The target is a lipoyl-binding domain-containing protein from Archaeoglobales.

Target sequence: MTVLRVLNHMEFEAEIDTDVGDIVKTGDVIALVTSIREEEPEYIRYMSDLEREEIRKYLPDIFRAKRVVRCVSLCTSDLKDVRKAPKVGDKVEKLEDDEIRKIHYDGELRIPYLIPLLNKTDISTVRSLILKIMELIPEERDLLEIILSEIEYNRMRGVEL

Starting minibinder sequence: MKVVLVDYSPDGKGSMFDVIMDAALEAAEEHGLEDDEEVVVQIKRGDKWYEFLLRVSEDDDDPSFDGLRIRPIEPEEVEQ

Predicted structure:
């Protein structure tokens, strides 16, 4: 499983079997999966419509789309801002629940990327991530619910008079 | 380490995080904080107190903060 494309210093795409809300690691970069799409193999783009119809009928497996995920970088392994994008071809792996918990909890709640992420990414992404952290760190549920309510407050701001 | 006491009221001044960021930036400017120096923001929300530890992270363009740690605190822990 590898990095397929680098979109900017904060975003990359990878081929990996993960879901939205999963956390991945590539080298020193910790990132959040924010979206998923199916992508046709590159060679399909060079086929005519007639060729595609013929091949689909007899060899449908070659049209099997690959799962591509979009990732937003959160922090480095040492909990600092990400300054360098990963490289195309770099290994990507999914973090397991206890790895994710250890990043965010050492007796105190740590979300080193929280304030920067609120400024750089849509609120739904941040909300999804906080919900995941709350599942993994139930001891800090009250504090994490406060964080969630602040995110919801921001969404409602400007809706009222 | 610098300590900033903030009594948050959600009366249309923006989110709690906006208040924390503004207080941290004011403290960083007032005390001339440099990269890797810390600001502690103590904020009351409702009848409870919380402590946010922020670390100055300077970019070419603007100062920002990382290294966020969050914990509940007792009123006795609030800086006088």
């Amino acid at each position: 499983m590898t990095v397929l494309r680098v979109l900017n210093h904060m975003e990359f795409e990878a081929e990996i079997d993960t879901d939205v809300g999963d956390i991945v690691k590539t080298g020193d970069v910790i990132a959040l999966v924010t979206s998923i799409r199916e992508e046709e193999p590159e060679y399909i783009r060079y086929m005519s419509d007639l060729e595609r119809e013929e091949i689909r009928k007899y060899l449908p497996d070659i049209f099997r789309a690959k799962r591509v995920v979009r990732c937003v970088s959160l922090c480095t392994s040492d909990l600092k801002d990400v300054r360098k994008a990963p490289k195309v071809g770099d290994k990507v792996e999914k973090l397991e629940d206890d790895e994710i918990r250890k990043i965010h909890y050492d007796g105190e709640l740590r979300i080193p990327y929280l304030i920067p992420l609120l400024n750089k990414t849509d609120i739904s992404t941040v909300r999804s991530l906080i919900l995941k952290i709350m599942e993994l760190i139930p001891e800090e549920r009250d504090l994490l619910e406060i964080i969630l309510s602040e995110i919801e407050y921001n969404r409602m701001r400007g809706v009222e008079l | 380490m610098k300590v900033v006491l903030v009594d948050y009221s959600p009366d249309g001044k923006g989110s709690m995080f906006d208040v924390i960021m503004d207080a941290a930036l004011e403290a960083a400017e007032e005390h001339g904080l440099e990269d890797d120096e810390e600001v502690v923001v103590q904020i009351k929300r409702g009848d409870k107190w919380y402590e946010f530890l922020l670390r100055v992270s300077e970019d070419d363009d603007d100062p920002s903060f990382d290294g966020l740690r969050i914990r509940p605190i007792e009123p006795e822990e609030v800086e006088q």

Every structure and outcome described here is a prediction, and none rests on a binding measurement.

Trial 1 makes the mutation S57T in strand 3 of the binder, where the serine only grazes target D81. Predicted binding is essentially unchanged, so the starting design remains the current lead. The threonine forms a hydrogen bond to D81, which apparently adds little.

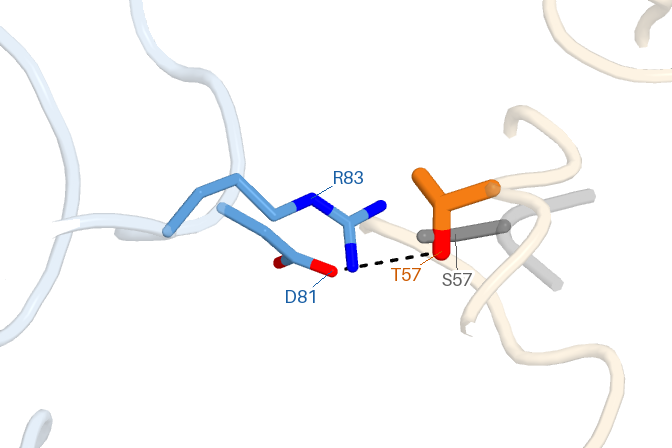
S57T beside target D81 and R83, with the old side chain in gray, the new one in orange and target residues in blue. Here and below, any dashes link polar atoms that lie close in one sampled model; the text follows the consensus of the predictions, so the two can differ.

Trial 2 tests F65Q in strand 4, replacing a phenylalanine in marginal contact with target P116. The mutation is predicted to weaken binding greatly, and the variant cannot be placed reliably on the target. So light a contact does not explain the loss, although the ring may support the binder's own fold.

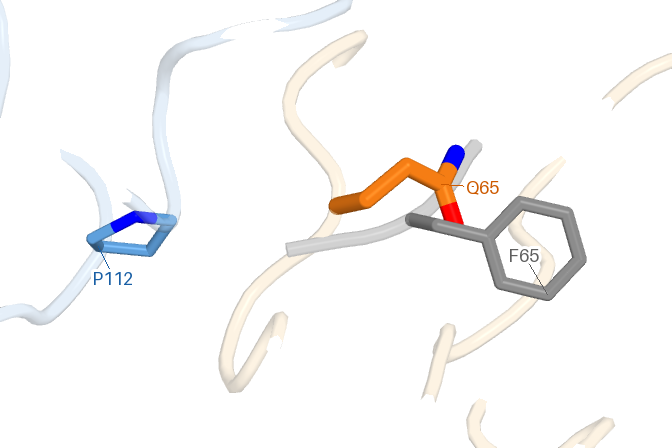
F65Q shown with target P112.

In trial 3, R55K alters a strand 3 arginine that brushes target L79 and K80. The variant is predicted to bind more weakly, with no dependable bound arrangement. Lysine keeps the positive charge, which suggests that the reach or hydrogen-bonding capacity of arginine matters here.

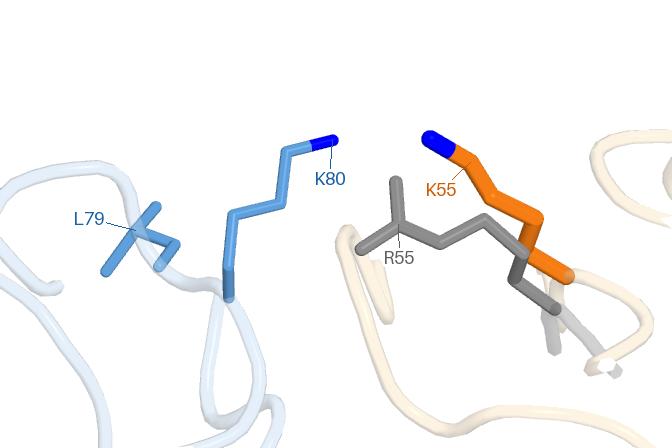
R55K beside target L79 and K80.

Trial 4 introduces S57R at the serine lying just within reach of target D81. It is predicted to leave binding about the same and is not kept. The arginine forms a salt bridge with D81, and strand 4 gains packing against target E108, L109 and P112, but binder L68 loses its contacts with target I111 and L114. These gains and losses may cancel.

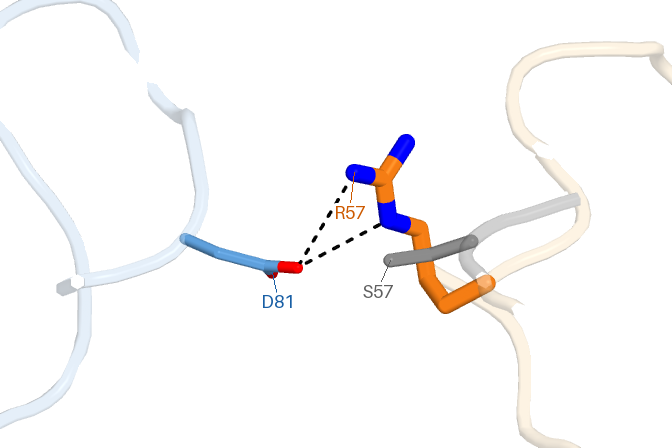
S57R shown with target D81.

Trial 5 places G67K in strand 4, where the glycine scarcely meets target P112. This is predicted to impair binding severely, and the modelled complex is uncertain. A long, charged side chain may be poorly suited to the largely nonpolar surface nearby.

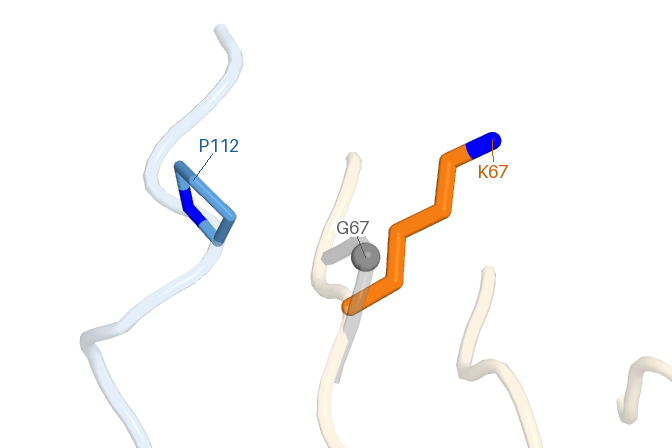
G67K near target P112, with the variant superimposed on the earlier design's pose.

Trial 6 tests L68F in strand 4, where the leucine rests against target L114 and shares a backbone hydrogen bond with target I111. Weaker binding is predicted, and the new contacts cannot be assigned with confidence. Both residues are hydrophobic, so the larger, rigid ring is the likely difficulty.

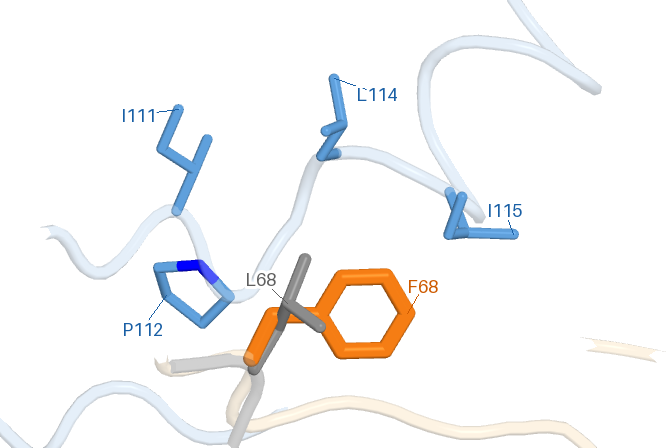
L68F among target I111, P112, L114 and I115.

In trial 7, R71M replaces a strand 4 arginine that forms a salt bridge with target E108. The change is predicted to impair binding and leaves the binder's placement unclear. Methionine is long but neutral, so loss of the charge pair is a plausible cause.

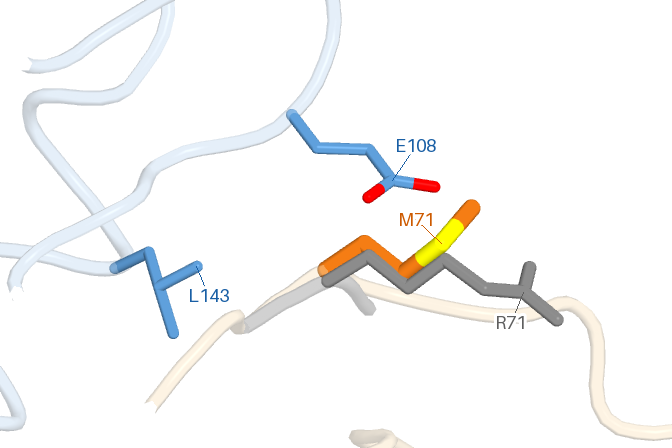
R71M with target E108 and L143.

Trial 8 makes G12S at a binder loop glycine that lightly touches target Y153. The variant is predicted to bind about as tightly as the current lead, which stays in place. The serine makes no persistent target contact, consistent with a position at the fringe of the interface.

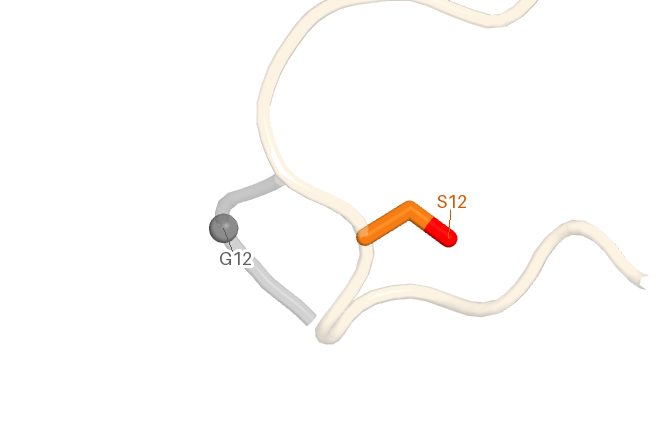
G12S, with the old binder superimposed on the new pose and no target residue near enough to draw.

Trial 9 introduces Y50R in strand 3, where the tyrosine lies against target L143 and I146. The mutation is predicted to weaken binding sharply, and no reliable complex emerges. These aliphatic side chains probably suit an aromatic ring much better than a charged group that is costly to remove from water.

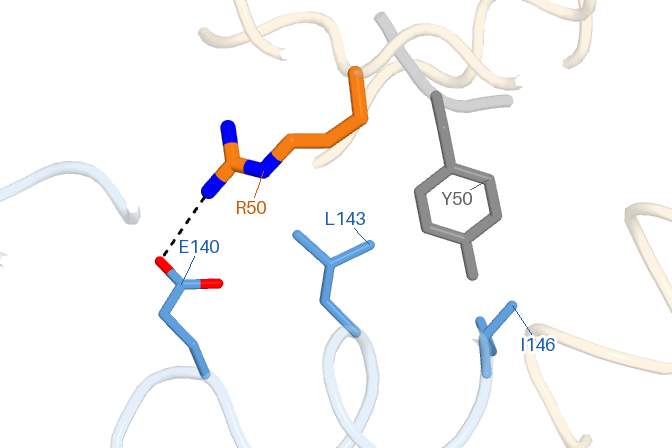
Y50R beside target E140, L143 and I146.

Trial 10 tests M16L in helix 1, where the methionine contacts target E150 through both packing and a backbone hydrogen bond. The variant is predicted to bind far more weakly, and its bound geometry is unresolved. Leucine offers the same backbone, so its branched shape may fail to fit where flexible methionine does.

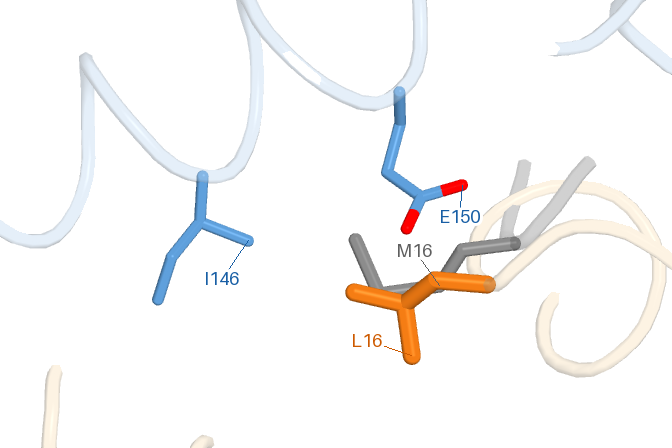
M16L with target I146 and E150.

In trial 11, D18Q replaces a helix 1 aspartate that forms a salt bridge with target R157. The mutation is predicted to improve binding, and this variant becomes the current lead. The glutamine has no lasting contact with the target, so the contacts do not explain the gain. One possibility is that glutamine, which favors helices more than aspartate does, steadies helix 1.

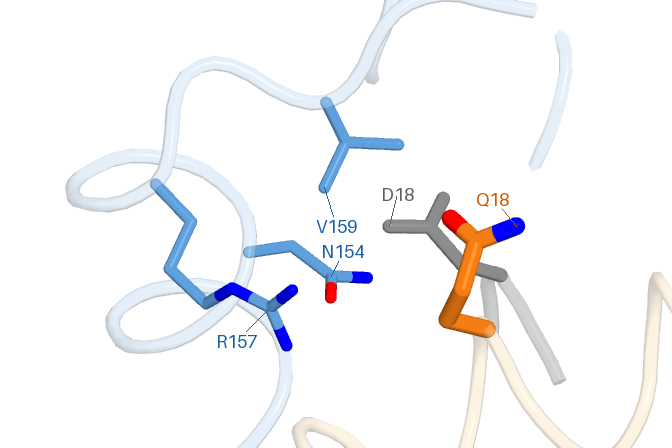
D18Q near target N154, R157 and V159.

Trial 12 adds R45F to the D18Q design, changing a strand 2 arginine that leans on target I146 and pairs with the charge of target E150. This is predicted to impair binding greatly, with no trustworthy placement of the binder. Phenylalanine could supply nonpolar contact but cannot make the salt bridge, which is the probable shortfall.

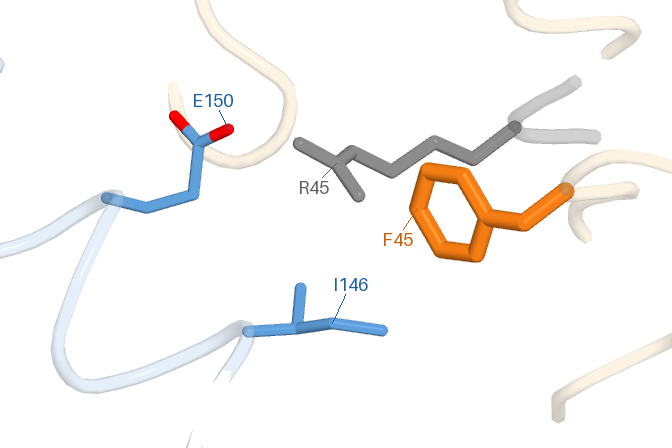
R45F beside target I146 and E150.

Trial 13 makes R69L in strand 4. The arginine forms salt bridges with target D106 and E108 while lying against the similarly charged target R110. Much weaker binding is predicted, and the new contacts are uncertain. Losing the acidic partners appears to outweigh any relief from repulsion.

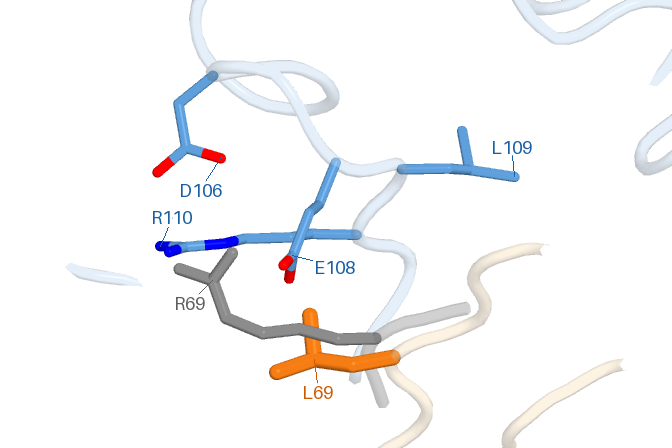
R69L among target D106, E108, L109 and R110.

Trial 14 tests F17D in helix 1, where the ring nestles against target L114, I147 and E150. The mutation is predicted to weaken binding severely, and the binder finds no well-defined position. Aspartate probably leaves the hydrophobic patch uncovered while bringing a negative charge close to E150.

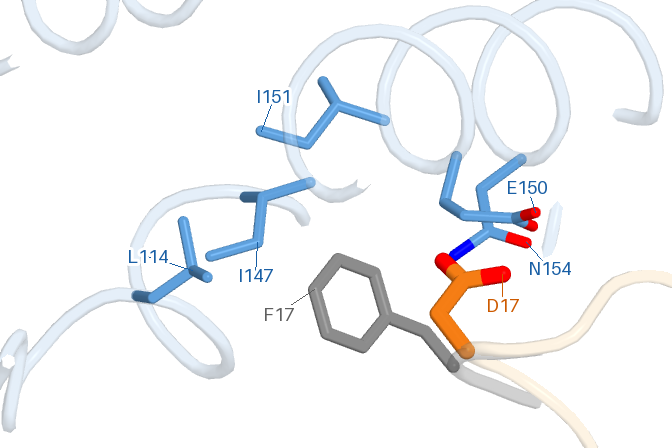
F17D with target L114, I147, E150, I151 and N154, the variant superimposed on the earlier design's pose.

In trial 15, M21D changes a helix 1 methionine that sits against target I115. The variant is predicted to bind more tightly, so the current lead now carries D18Q and M21D. The aspartate still touches I115, and binder Y8 gains a hydrogen bond and packing with target E150. Because aspartate is no natural partner for isoleucine, the benefit may come indirectly from a small shift in how the binder sits.

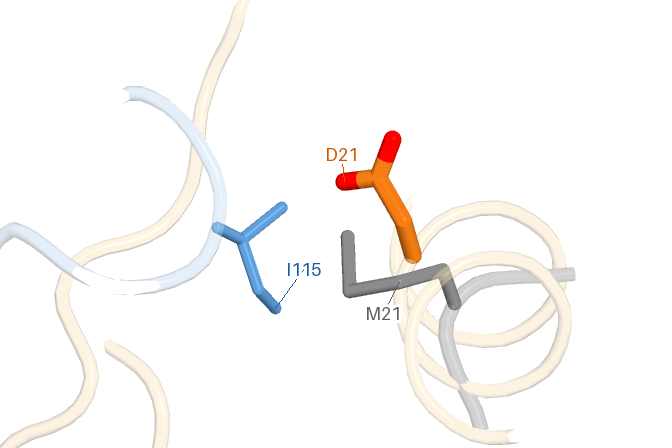
M21D beside target I115.

Trial 16 introduces R69I at the arginine that bridges to target D106 and E108 in the current lead. The change is predicted to impair binding heavily. Isoleucine rests against E108 without pairing with its charge, binder R71 loses its own salt bridge to E108, and binder G67 loses a backbone hydrogen bond to target I111. Together with R69L, this suggests that the arginine's charge pairs help hold strand 4 in place.

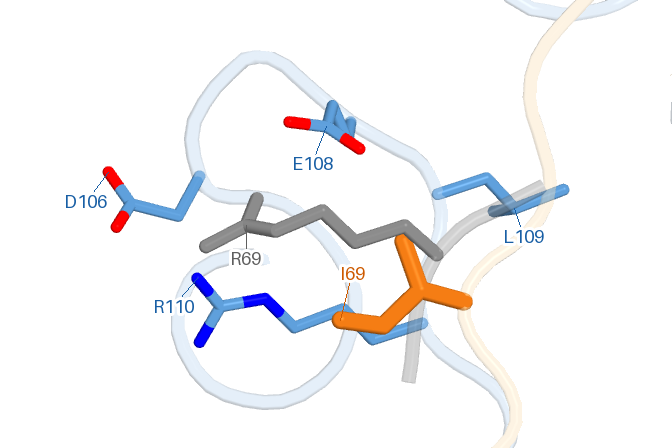
R69I among target D106, E108, L109 and R110.

Trial 17 tests G67I at the strand 4 glycine, which in the current lead makes backbone hydrogen bonds with target I111 and P112. The mutation is predicted to strengthen binding and joins D18Q and M21D in the current lead. Isoleucine keeps those bonds and adds packing against target L114 and I115, while binder R69 gains packing with target E108. Covering this nonpolar patch likely accounts for the gain and for the contrast with lysine, although G67K was made in the starting design.

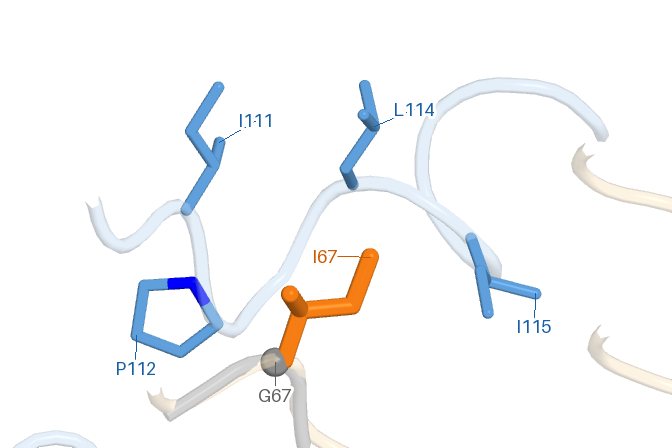
G67I with target I111, P112, L114 and I115.

Trial 18 makes R45L in strand 2. The arginine lies along target I146 and E150, with a hydrogen bond to target S149 and a salt bridge to E150. The variant is predicted to bind far more weakly, with no reliable bound structure, and is not kept. As with R45F, a hydrophobic side chain seems unable to replace the arginine's polar interactions.

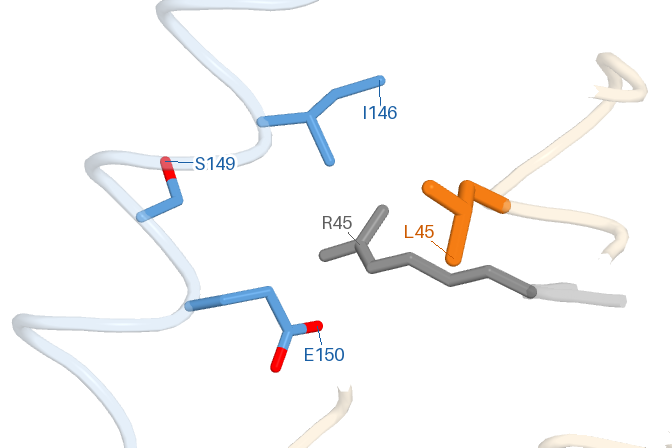
R45L beside target I146, S149 and E150.

The best design overall is that of trial 17, carrying D18Q, M21D and G67I. It is predicted to bind far more tightly than the starting design, and its interface is modelled with confidence.

Final minibinder sequence: MKVVLVDYSPDGKGSMFQVIDDAALEAAEEHGLEDDEEVVVQIKRGDKWYEFLLRVSEDDDDPSFDILRIRPIEPEEVEQ

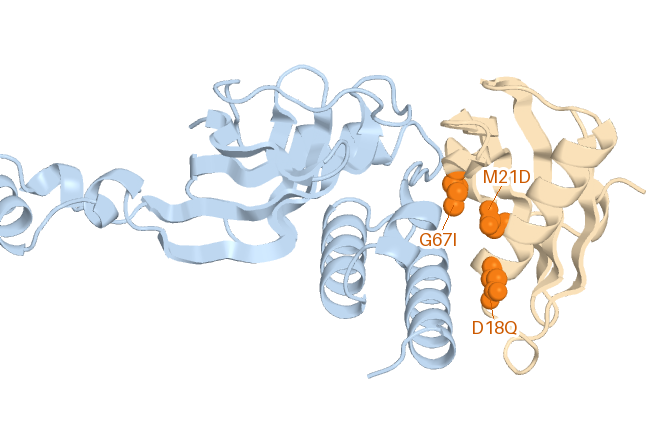
The whole final complex, with the target in pale blue, the binder in pale orange and side chains that differ from the start as orange spheres.

For this target, the predictions favor a binder that covers the nonpolar helical surfaces with well-fitted hydrophobic side chains. Binder F17 supplies an aromatic ring against target L114, L118, I147 and I151, and binder Y50 supplies another against target L143 and I146. Binder I67 covers target L114 and I115 while strand 4 pairs its backbone with the target loop at L109, I111 and P112. Shape appears to matter too, since methionine is preferred to leucine at binder position 16, and leucine to phenylalanine at 68.

Around this core, the predictions favor arginines facing the target's acidic residues: binder R45 toward target E150, and binder R69 and R71 toward target E108. They also favor glutamine at binder position 18, aspartate at 21, and keeping binder R55 and F65, though the direct contacts explain these preferences less well. They disfavor hydrophobic replacements at binder positions 45, 69 and 71, and the charged residues tried at 17, 50 and 67. A salt bridge alone is an unreliable guide to predicted binding, since adding one at binder position 57 brings no net gain and the favored mutation at 18 removes one.